Stepwise side-chain replacement in a nanobody against a DUF3783 protein

The target was a DUF3783 domain-containing protein from Oscillospiraceae, or possibly one domain of it: MFMSRKLLLFGFEELPTILAAAAAAGPFGAEVVPVARQDYNKPLAVLAGLDDDPGTVLPFNGGPLGGRMVVLCGLEDQVDRLLPALSQAGIGRDCLKAVLTPHNRTWTAVKLYQELLREHQAMNGR

The starting binder was a nanobody (VHH): QVQLQESGGGLVQAGGSLRLSCAASGSIDSMAAMGWYRQAPGKQREFVAISSGTVNIVAGSVKGRFTISRDNAKNTVYLQMNSLEPEDTAVYYCNVYQNGQNYWGQGTQVTVSA

Co-folded model of the target and the binder:
């Protein structure tokens, strides 16, 4: 399956932030995909359109993640340019960021967010 | 100011289709963002789709089933909803965003029966 360039958006509820992400992603040929909370327990690869959704996962009924997260799909070679572009669009250090990898492609958004948050807190020594 | 009029909601069986329309009156910039949010009973309002300039953005949960389109001459945005499922049941709100301001319609009910 060919990997198209996508930016999965989690916790982006306000329209200006979605539009800002789209404007930053556009020059990289990347599609912005806002993810609904009910889908937070689906594998990242399903959300990225790389795997079919088998339909066996019940809708997520938990609370919000606690912050914003973006997942870069098919953009591994563009990270050094894309991250500054996101920051200029107001999507900076307050938003957790990850790349979709063979290792995390089966993780849920909830699992990925918790892992990134733990890493972020460890880096700050608190 | 901007006034919004939604139409096209109703009751439809699962697998069916509906087309929502939202006509905006007043001063609307051709580059204003026009689109749709929805709120199901007991849930938070969620983004559905937006059209802004040449960019259309559709929420992942409805991608492939819902299509947004816009007629700038009529200041009207459309939401074509295909392959409807019971979980699409909600009040659908038209939204216009321009000059840092959000404008909302009164909403139109969409009910999808099993």
């Amino acid at each position: 399956m060919f990997m198209s360039r996508k930016l999965l958006l989690f916790g982006f509820e306000e329209l200006p932030t979605i539009l800002a992400a789209a404007a930053a992603a556009g020059p990289f040929g990347a599609e912005v995909v806002p993810v609904a909370r009910q889908d937070y327990n689906k594998p990242l690869a399903v959300l990225a359109g790389l795997d079919d959704d088998p339909g066996t996962v019940l809708p997520f009924n938990g609370g919000p993640l606690g912050g914003r997260m973006v997942v870069l799909c098919g953009l591994e070679d563009q990270v050094d340019r894309l991250l500054p572009a996101l920051s200029q669009a107001g999507i900076g250090r307050d938003c957790l960021k990850a790349v979709l990898t063979p290792h995390n492609r089966t993780w849920t958004a909830v699992k990925l967010y918790q892992e990134l948050l733990r890493e972020h807190q460890a880096m700050n020594g608190r | 100011q901007v006034q919004l009029q939604e139409s096209g909601g109703g009751l439809v069986q699962a697998g069916g289709s509906l087309r929502l329309s939202c006509a905006a009156s007043g001063s609307i910039d051709s580059m204003a963002a026009m689109g749709w949010y929805r709120q199901a009973p007991g849930k938070q309002r969620e983004f559905v789709a937006i059209s802004s300039g040449t960019v259309n953005i559709v929420a992942g949960s409805v991608k492939g089933r819902f299509t947004i389109s816009r007629d700038n001459a009529k200041n009207t945005v459309y939401l074509q909803m295909n392959s409807l499922e019971p979980e699409d049941t909600a009040v659908y709100y038209c939204n216009v965003y321009q000059n840092g301001q959000n404008y909302w319609g009164q909403g139109t009910q969409v009910t999808v029966s099993a």

The site combined a largely hydrophobic target helix bearing Leu15, Pro16, Ile18 and Ala22, the loop before it, and a strand running from Glu31 to Pro34. Numbering is sequential along each chain and follows no antibody scheme. Every structure and outcome here was predicted by computation, and none was measured.

At the outset, binder Phe47 (framework), Ile50 (CDR2) and Tyr97 (CDR3) gathered around target Leu15, while binder Phe47 and Ile57 bridged helix and strand. Binder Tyr37 hydrogen-bonded to the backbone of target Glu13 and Leu15. Binder Gly60 shared a backbone hydrogen bond with target Pro34, and binder Lys63 formed a salt bridge with target Glu31. Each step altered the best binder so far, the incumbent, and was judged against it.

The first step, p.Tyr97Leu, replaced a ring that rested on target Leu15 and Pro16. It was predicted to make the binder hold the target far less well. No reliable placement of the binder emerged, so there were no new contacts to explain the loss.

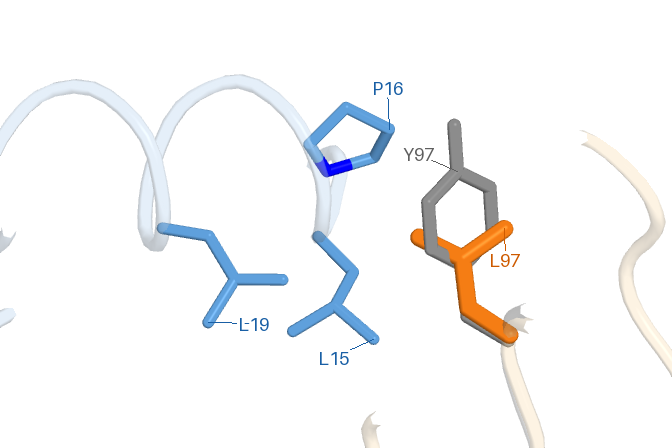
The p.Tyr97Leu variant is laid onto the earlier pose, with the old side chain gray, the new one orange, and target Leu15, Pro16 and Leu19 blue. In every panel, a dashed line is a polar contact in that particular model; the text follows the consensus of the predictions, so the two can differ.

Next, p.Val55Phe enlarged a CDR2 residue that only grazed target Ala22. The target was expected to find this variant a tighter partner, and it became the incumbent. Phe55 lay against target Leu19 and Ala22, and binder Tyr97 also reached Leu19. The ring probably covered nonpolar helix surface that valine was too short to reach.

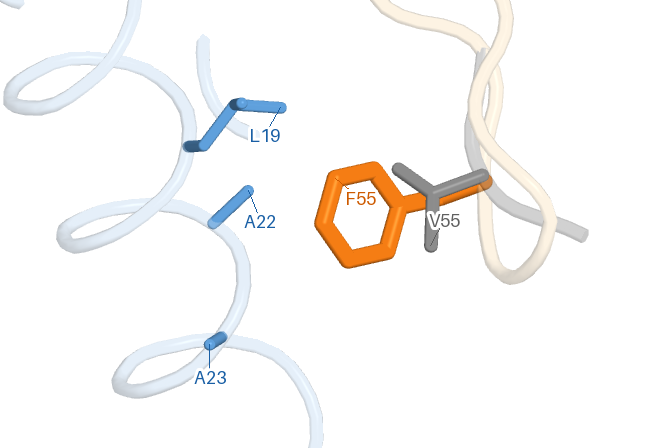
Replacement p.Val55Phe is shown with target Leu19, Ala22 and Ala23.

The third step combined p.Ile57Val and p.Ala59Leu in CDR2. Ile57 had touched target Ile18, Ala22 and Pro34, whereas Ala59 scarcely met Pro34. In predicted binding, the pair was a large improvement, and both were kept. Val57 gave up only target Ala22, and Leu59 settled on target Pro34 and Ala36. Binder Phe47, Ile50 and Phe55 picked up target Leu15, Leu19 and Ala23, respectively. Leucine may have filled space beside the strand, although neither replacement was tested alone.

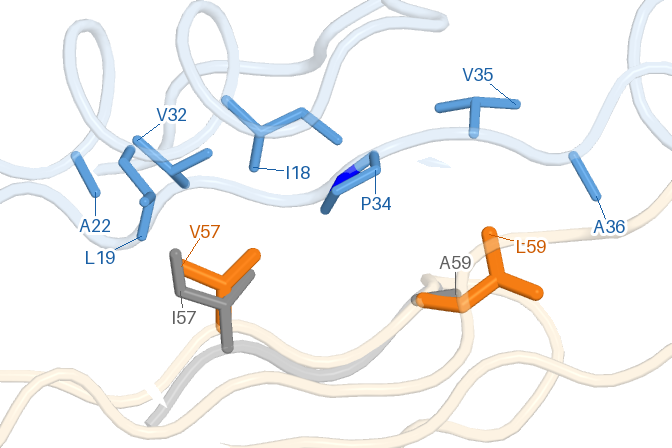
Replacements p.Ile57Val and p.Ala59Leu appear among target residues including Ile18, Ala22, Pro34 and Ala36.

Then p.Phe55Thr and p.Tyr97Leu removed two rings, the first from target Leu19, Ala22 and Ala23, the second from target Leu15, Pro16 and Leu19. By prediction, the pair impaired binding, and it was dropped. Thr55 merely brushed target Ala22, and Leu97 held Leu15 and Pro16 but not Leu19. The lost helix coverage apparently outweighed new hydrogen bonds from binder Tyr37 to the target Glu13 backbone and from binder Gln44 to target Arg37.

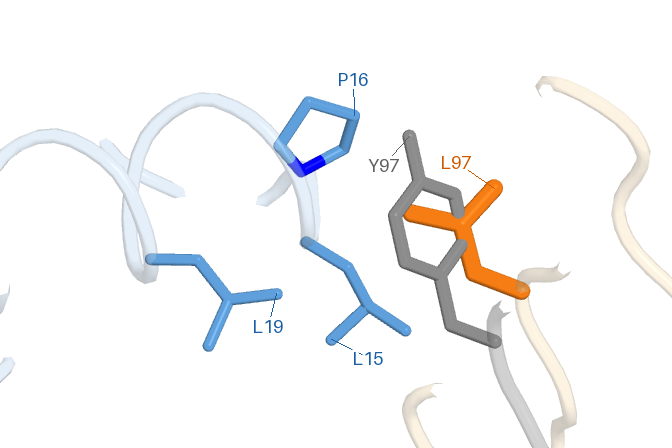
Replacement p.Tyr97Leu is drawn beside target Leu15, Pro16 and Leu19.

The fifth step paired p.Leu59Ile, at the contact with target Pro34 and Ala36, with p.Tyr97Met, at the contact with target Leu15, Pro16 and Leu19. Computed binding deteriorated sharply, so the incumbent stayed. The complex could not be modelled with confidence, leaving the cause and each replacement's share unknown.

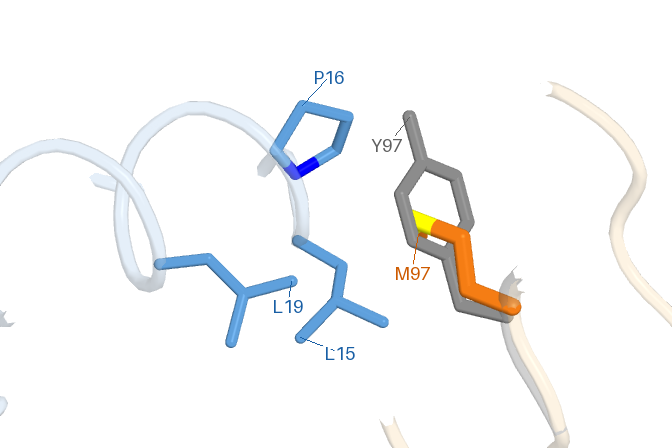
Replacement p.Tyr97Met is superimposed on the earlier pose near target Leu15, Pro16 and Leu19.

With p.Val58Leu, a CDR2 side chain at the fringe of target Pro34 grew by one carbon. The binder was predicted to bind about as before, and the replacement was not adopted. Leu58 remained just as peripheral, which probably explained the indifference.

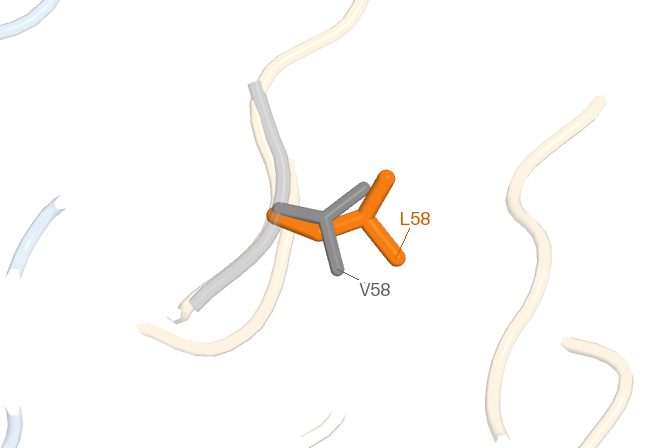
Replacement p.Val58Leu is shown with no target residue near enough to draw.

The seventh step introduced p.Phe55Tyr and p.Leu59Ser. Phenylalanine had covered target Leu19, Ala22 and Ala23, and leucine target Pro34 and Ala36. The target was expected to find this variant a looser partner, and it was set aside. Tyr55 kept both alanines, but it and binder Tyr97 lost target Leu19, while Ser59 hardly reached its neighbors. Added polarity plausibly suited these nonpolar patches poorly, though the two effects could not be separated.

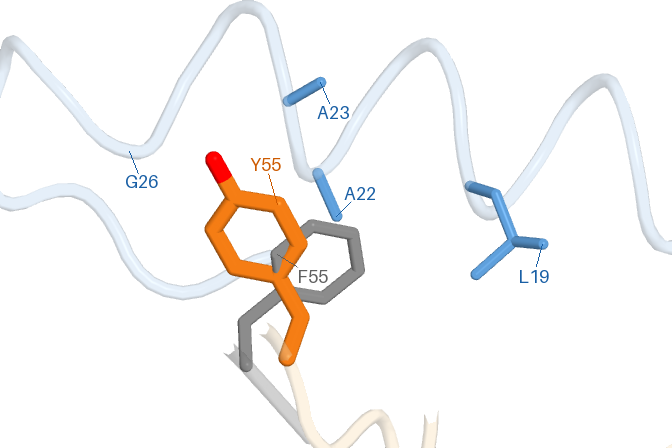
Replacement p.Phe55Tyr is shown with target Leu19, Ala22, Ala23 and Gly26.

Next came p.Ile50Met and p.Asn102Lys. Ile50 had leaned on target Leu15 and Leu19, and Asn102 in CDR3 had skimmed Leu15. In modelled binding, this was an improvement, and the variant became the incumbent. Met50 added target Ile18, and Lys102 formed a salt bridge with target Glu14. Binder Ala33 met target Leu15 and binder Tyr37 recovered its two hydrogen bonds to the target backbone, although binder Tyr97 lost target Leu19. A flexible hydrophobic chain, a complementary charge, or both may have helped.

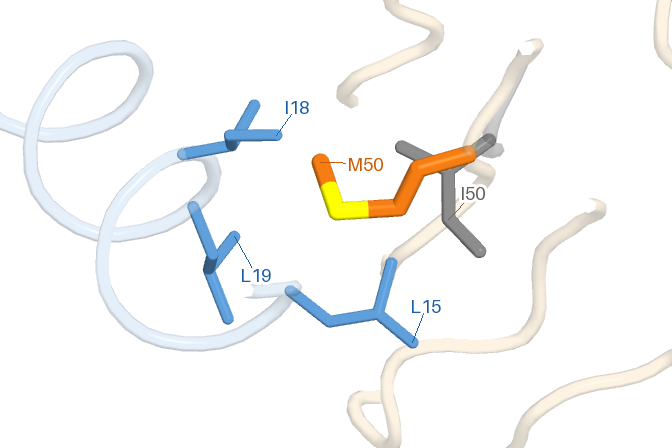
Replacement p.Ile50Met appears beside target Leu15, Ile18 and Leu19.

The ninth step made p.Ser52Gly and p.Val58Ser in CDR2, where serine had rested against target Leu19 and valine had grazed target Pro34. The pair was predicted to impair binding and was not kept. Gly52 nearly lost touch with Leu19, while Ser58 stayed marginal. The missing serine contact or a floppier loop could have been responsible, but an effect of position 58 was not excluded.

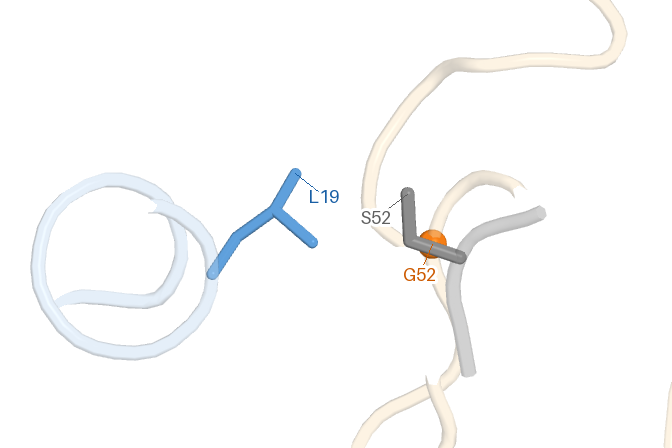
Replacement p.Ser52Gly is shown with target Leu19.

Then p.Gly35Pro altered a CDR1 residue in faint contact with target Leu15. Computed binding deteriorated greatly, and glycine stayed. Pro35 did press on Leu15, but binder Ala33 shifted from target Leu15 to Leu19, and binder Tyr37 lost both hydrogen bonds. Proline's rigid ring probably disturbed the surrounding fit, costing more than the added contact was worth.

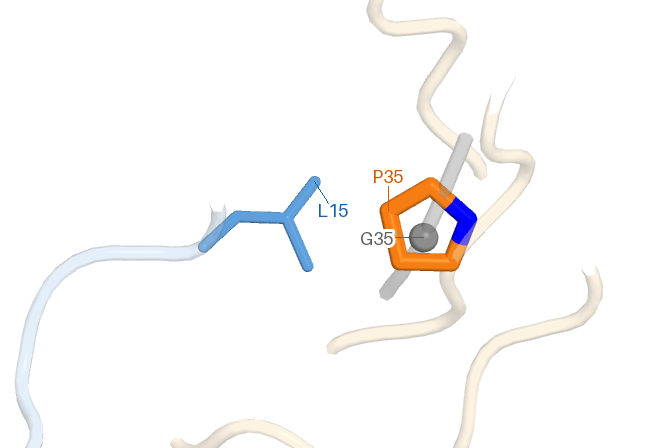
Replacement p.Gly35Pro is drawn next to target Leu15.

In the eleventh step, p.Leu59Phe put a ring where leucine had met target Pro34 and Ala36. It was predicted to make binding far worse and was rejected. Phe59 kept both contacts and added target Val35, so the contacts did not explain the loss. The ring may have been too bulky or rigid for this spot.

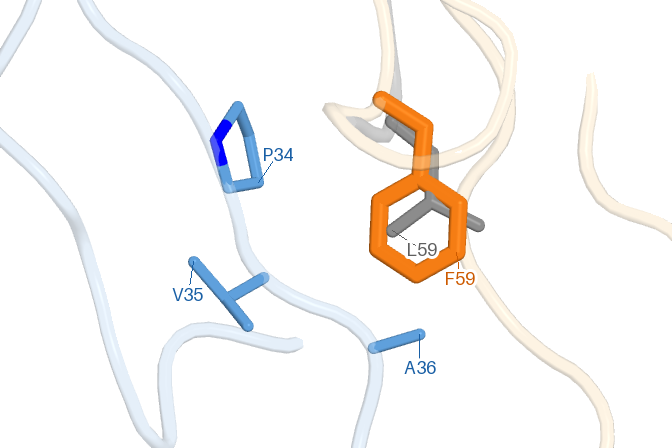
Replacement p.Leu59Phe is shown with target Pro34, Val35 and Ala36.

The twelfth step applied p.Tyr97Leu to the current incumbent, whose tyrosine lay on target Leu15 and Pro16. The expected result was a looser partner for the target, so tyrosine remained. Leu97 touched the same two residues, but binder Ser52 lost target Leu19 and binder Asn95 lost target Leu15. Tyrosine perhaps helped seat the neighboring interface as well as making its own contacts.

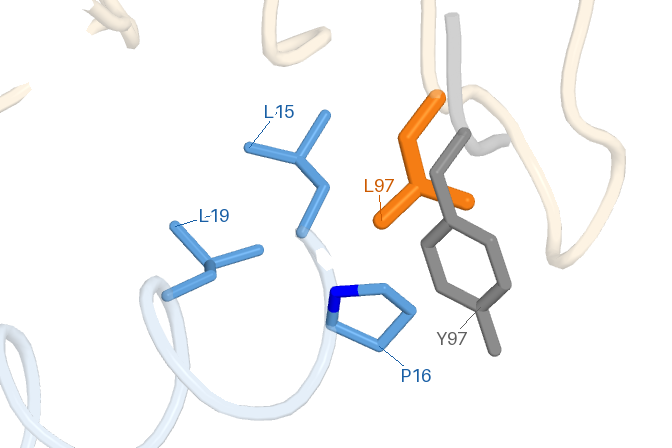
Replacement p.Tyr97Leu appears with target Leu15, Pro16 and Leu19.

Next, p.Ser52Thr added a methyl group to the serine touching target Leu19. In predicted binding, this was a step backward, and it was discarded. Thr52 scarcely reached Leu19, and binder Ala33, Tyr37 and Asn95 stopped packing against target Leu15, with Ala33 moving to Leu19. The branched side chain may have nudged the helix out of position.

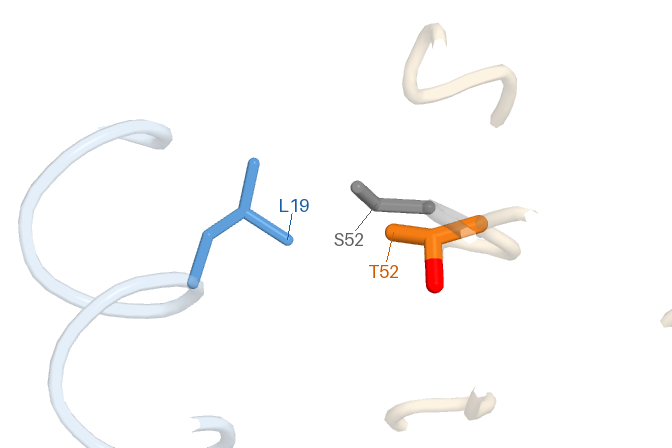
Replacement p.Ser52Thr is drawn beside target Leu19.

At the same contact with target Leu19, p.Ser52Arg introduced a long, charged side chain. It too was computed to impair binding, and serine stayed. Arg52 only brushed Leu19, binder Ala33 left target Leu15, and binder Tyr37 lost both hydrogen bonds. Together with glycine and threonine, this suggested a position suited to serine's size.

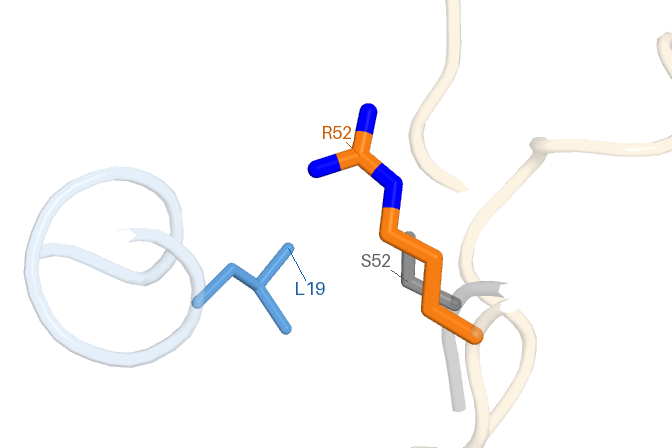
Replacement p.Ser52Arg is shown with target Leu19.

The fifteenth step joined p.Gly35Thr in CDR1 with p.Val96Arg in CDR3, both at residues that had skimmed target Leu15. Predicted binding fell steeply, and neither was kept. Thr35 remained marginal, and Arg96 found no lasting contact. As with proline at position 35, binder Tyr37 lost its hydrogen bonds and binder Ala33 lost target Leu15. That resemblance hinted that the glycine left little room for a side chain, although arginine may also have contributed.

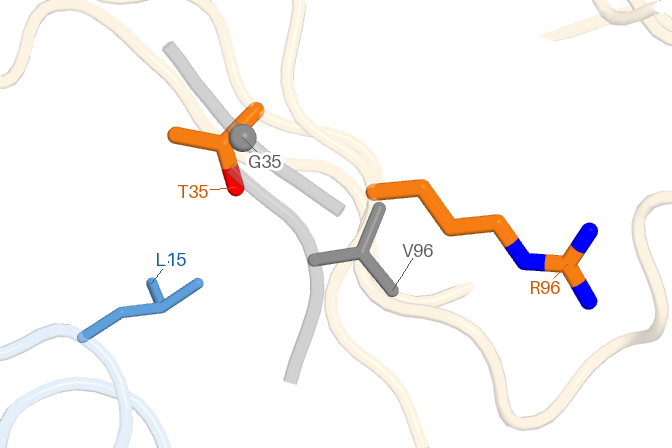
Replacements p.Gly35Thr and p.Val96Arg appear with target Leu15.

Then p.Val96Leu alone enlarged the valine at the edge of target Leu15. Binding was predicted to be about the same, and the incumbent stood. Leu96 likewise only grazed Leu15, so its extra carbon apparently added little.

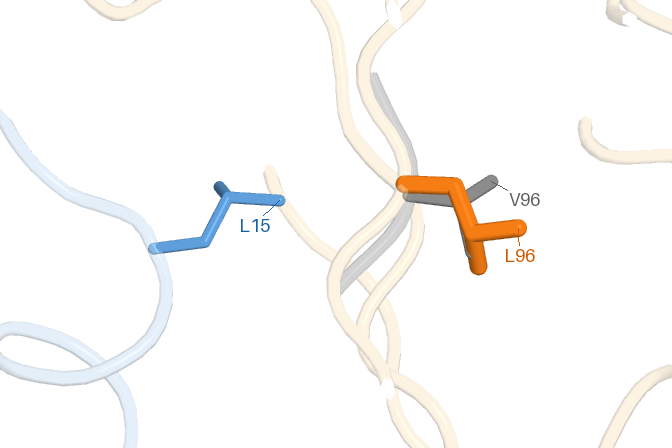
Replacement p.Val96Leu is shown beside target Leu15.

The best design carried p.Ile50Met, p.Val55Phe, p.Ile57Val, p.Ala59Leu and p.Asn102Lys. Its interface was modelled with confidence, and it was predicted to bind far better than the starting nanobody.

Its sequence was: QVQLQESGGGLVQAGGSLRLSCAASGSIDSMAAMGWYRQAPGKQREFVAMSSGTFNVVLGSVKGRFTISRDNAKNTVYLQMNSLEPEDTAVYYCNVYQNGQKYWGQGTQVTVSA

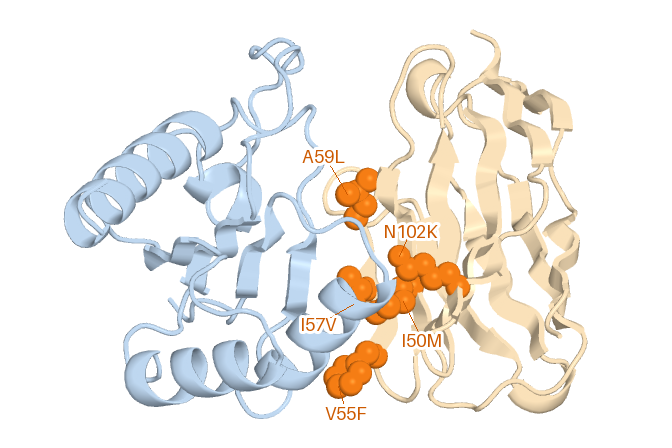
The final complex shows the target in pale blue and the binder in pale orange, with side chains that differ from the start as orange spheres.

Overall, the predictions favored hydrophobic coverage of the target helix. Binder Phe47, Met50 and Tyr97 enclosed target Leu15 with help from binder Ala33 and Asn95, and a phenylalanine at binder position 55 covered target Ala22 and Ala23. Around target Pro34, they favored aliphatic side chains of moderate size, binder Val57 and Leu59. Polar anchors bordered this patch: binder Tyr37 and Gly60 bonded to the target backbone, and binder Lys63 and Lys102 paired with target Glu31 and Glu14.

The predictions disfavored giving up binder Tyr97, Ser52 or Gly35, placing phenylalanine at 59, and combinations that made 55 or 59 more polar. Leucine at the peripheral positions 58 and 96 offered no clear gain. An added contact was not enough by itself, and was most promising when the fit around target Leu15 stayed intact.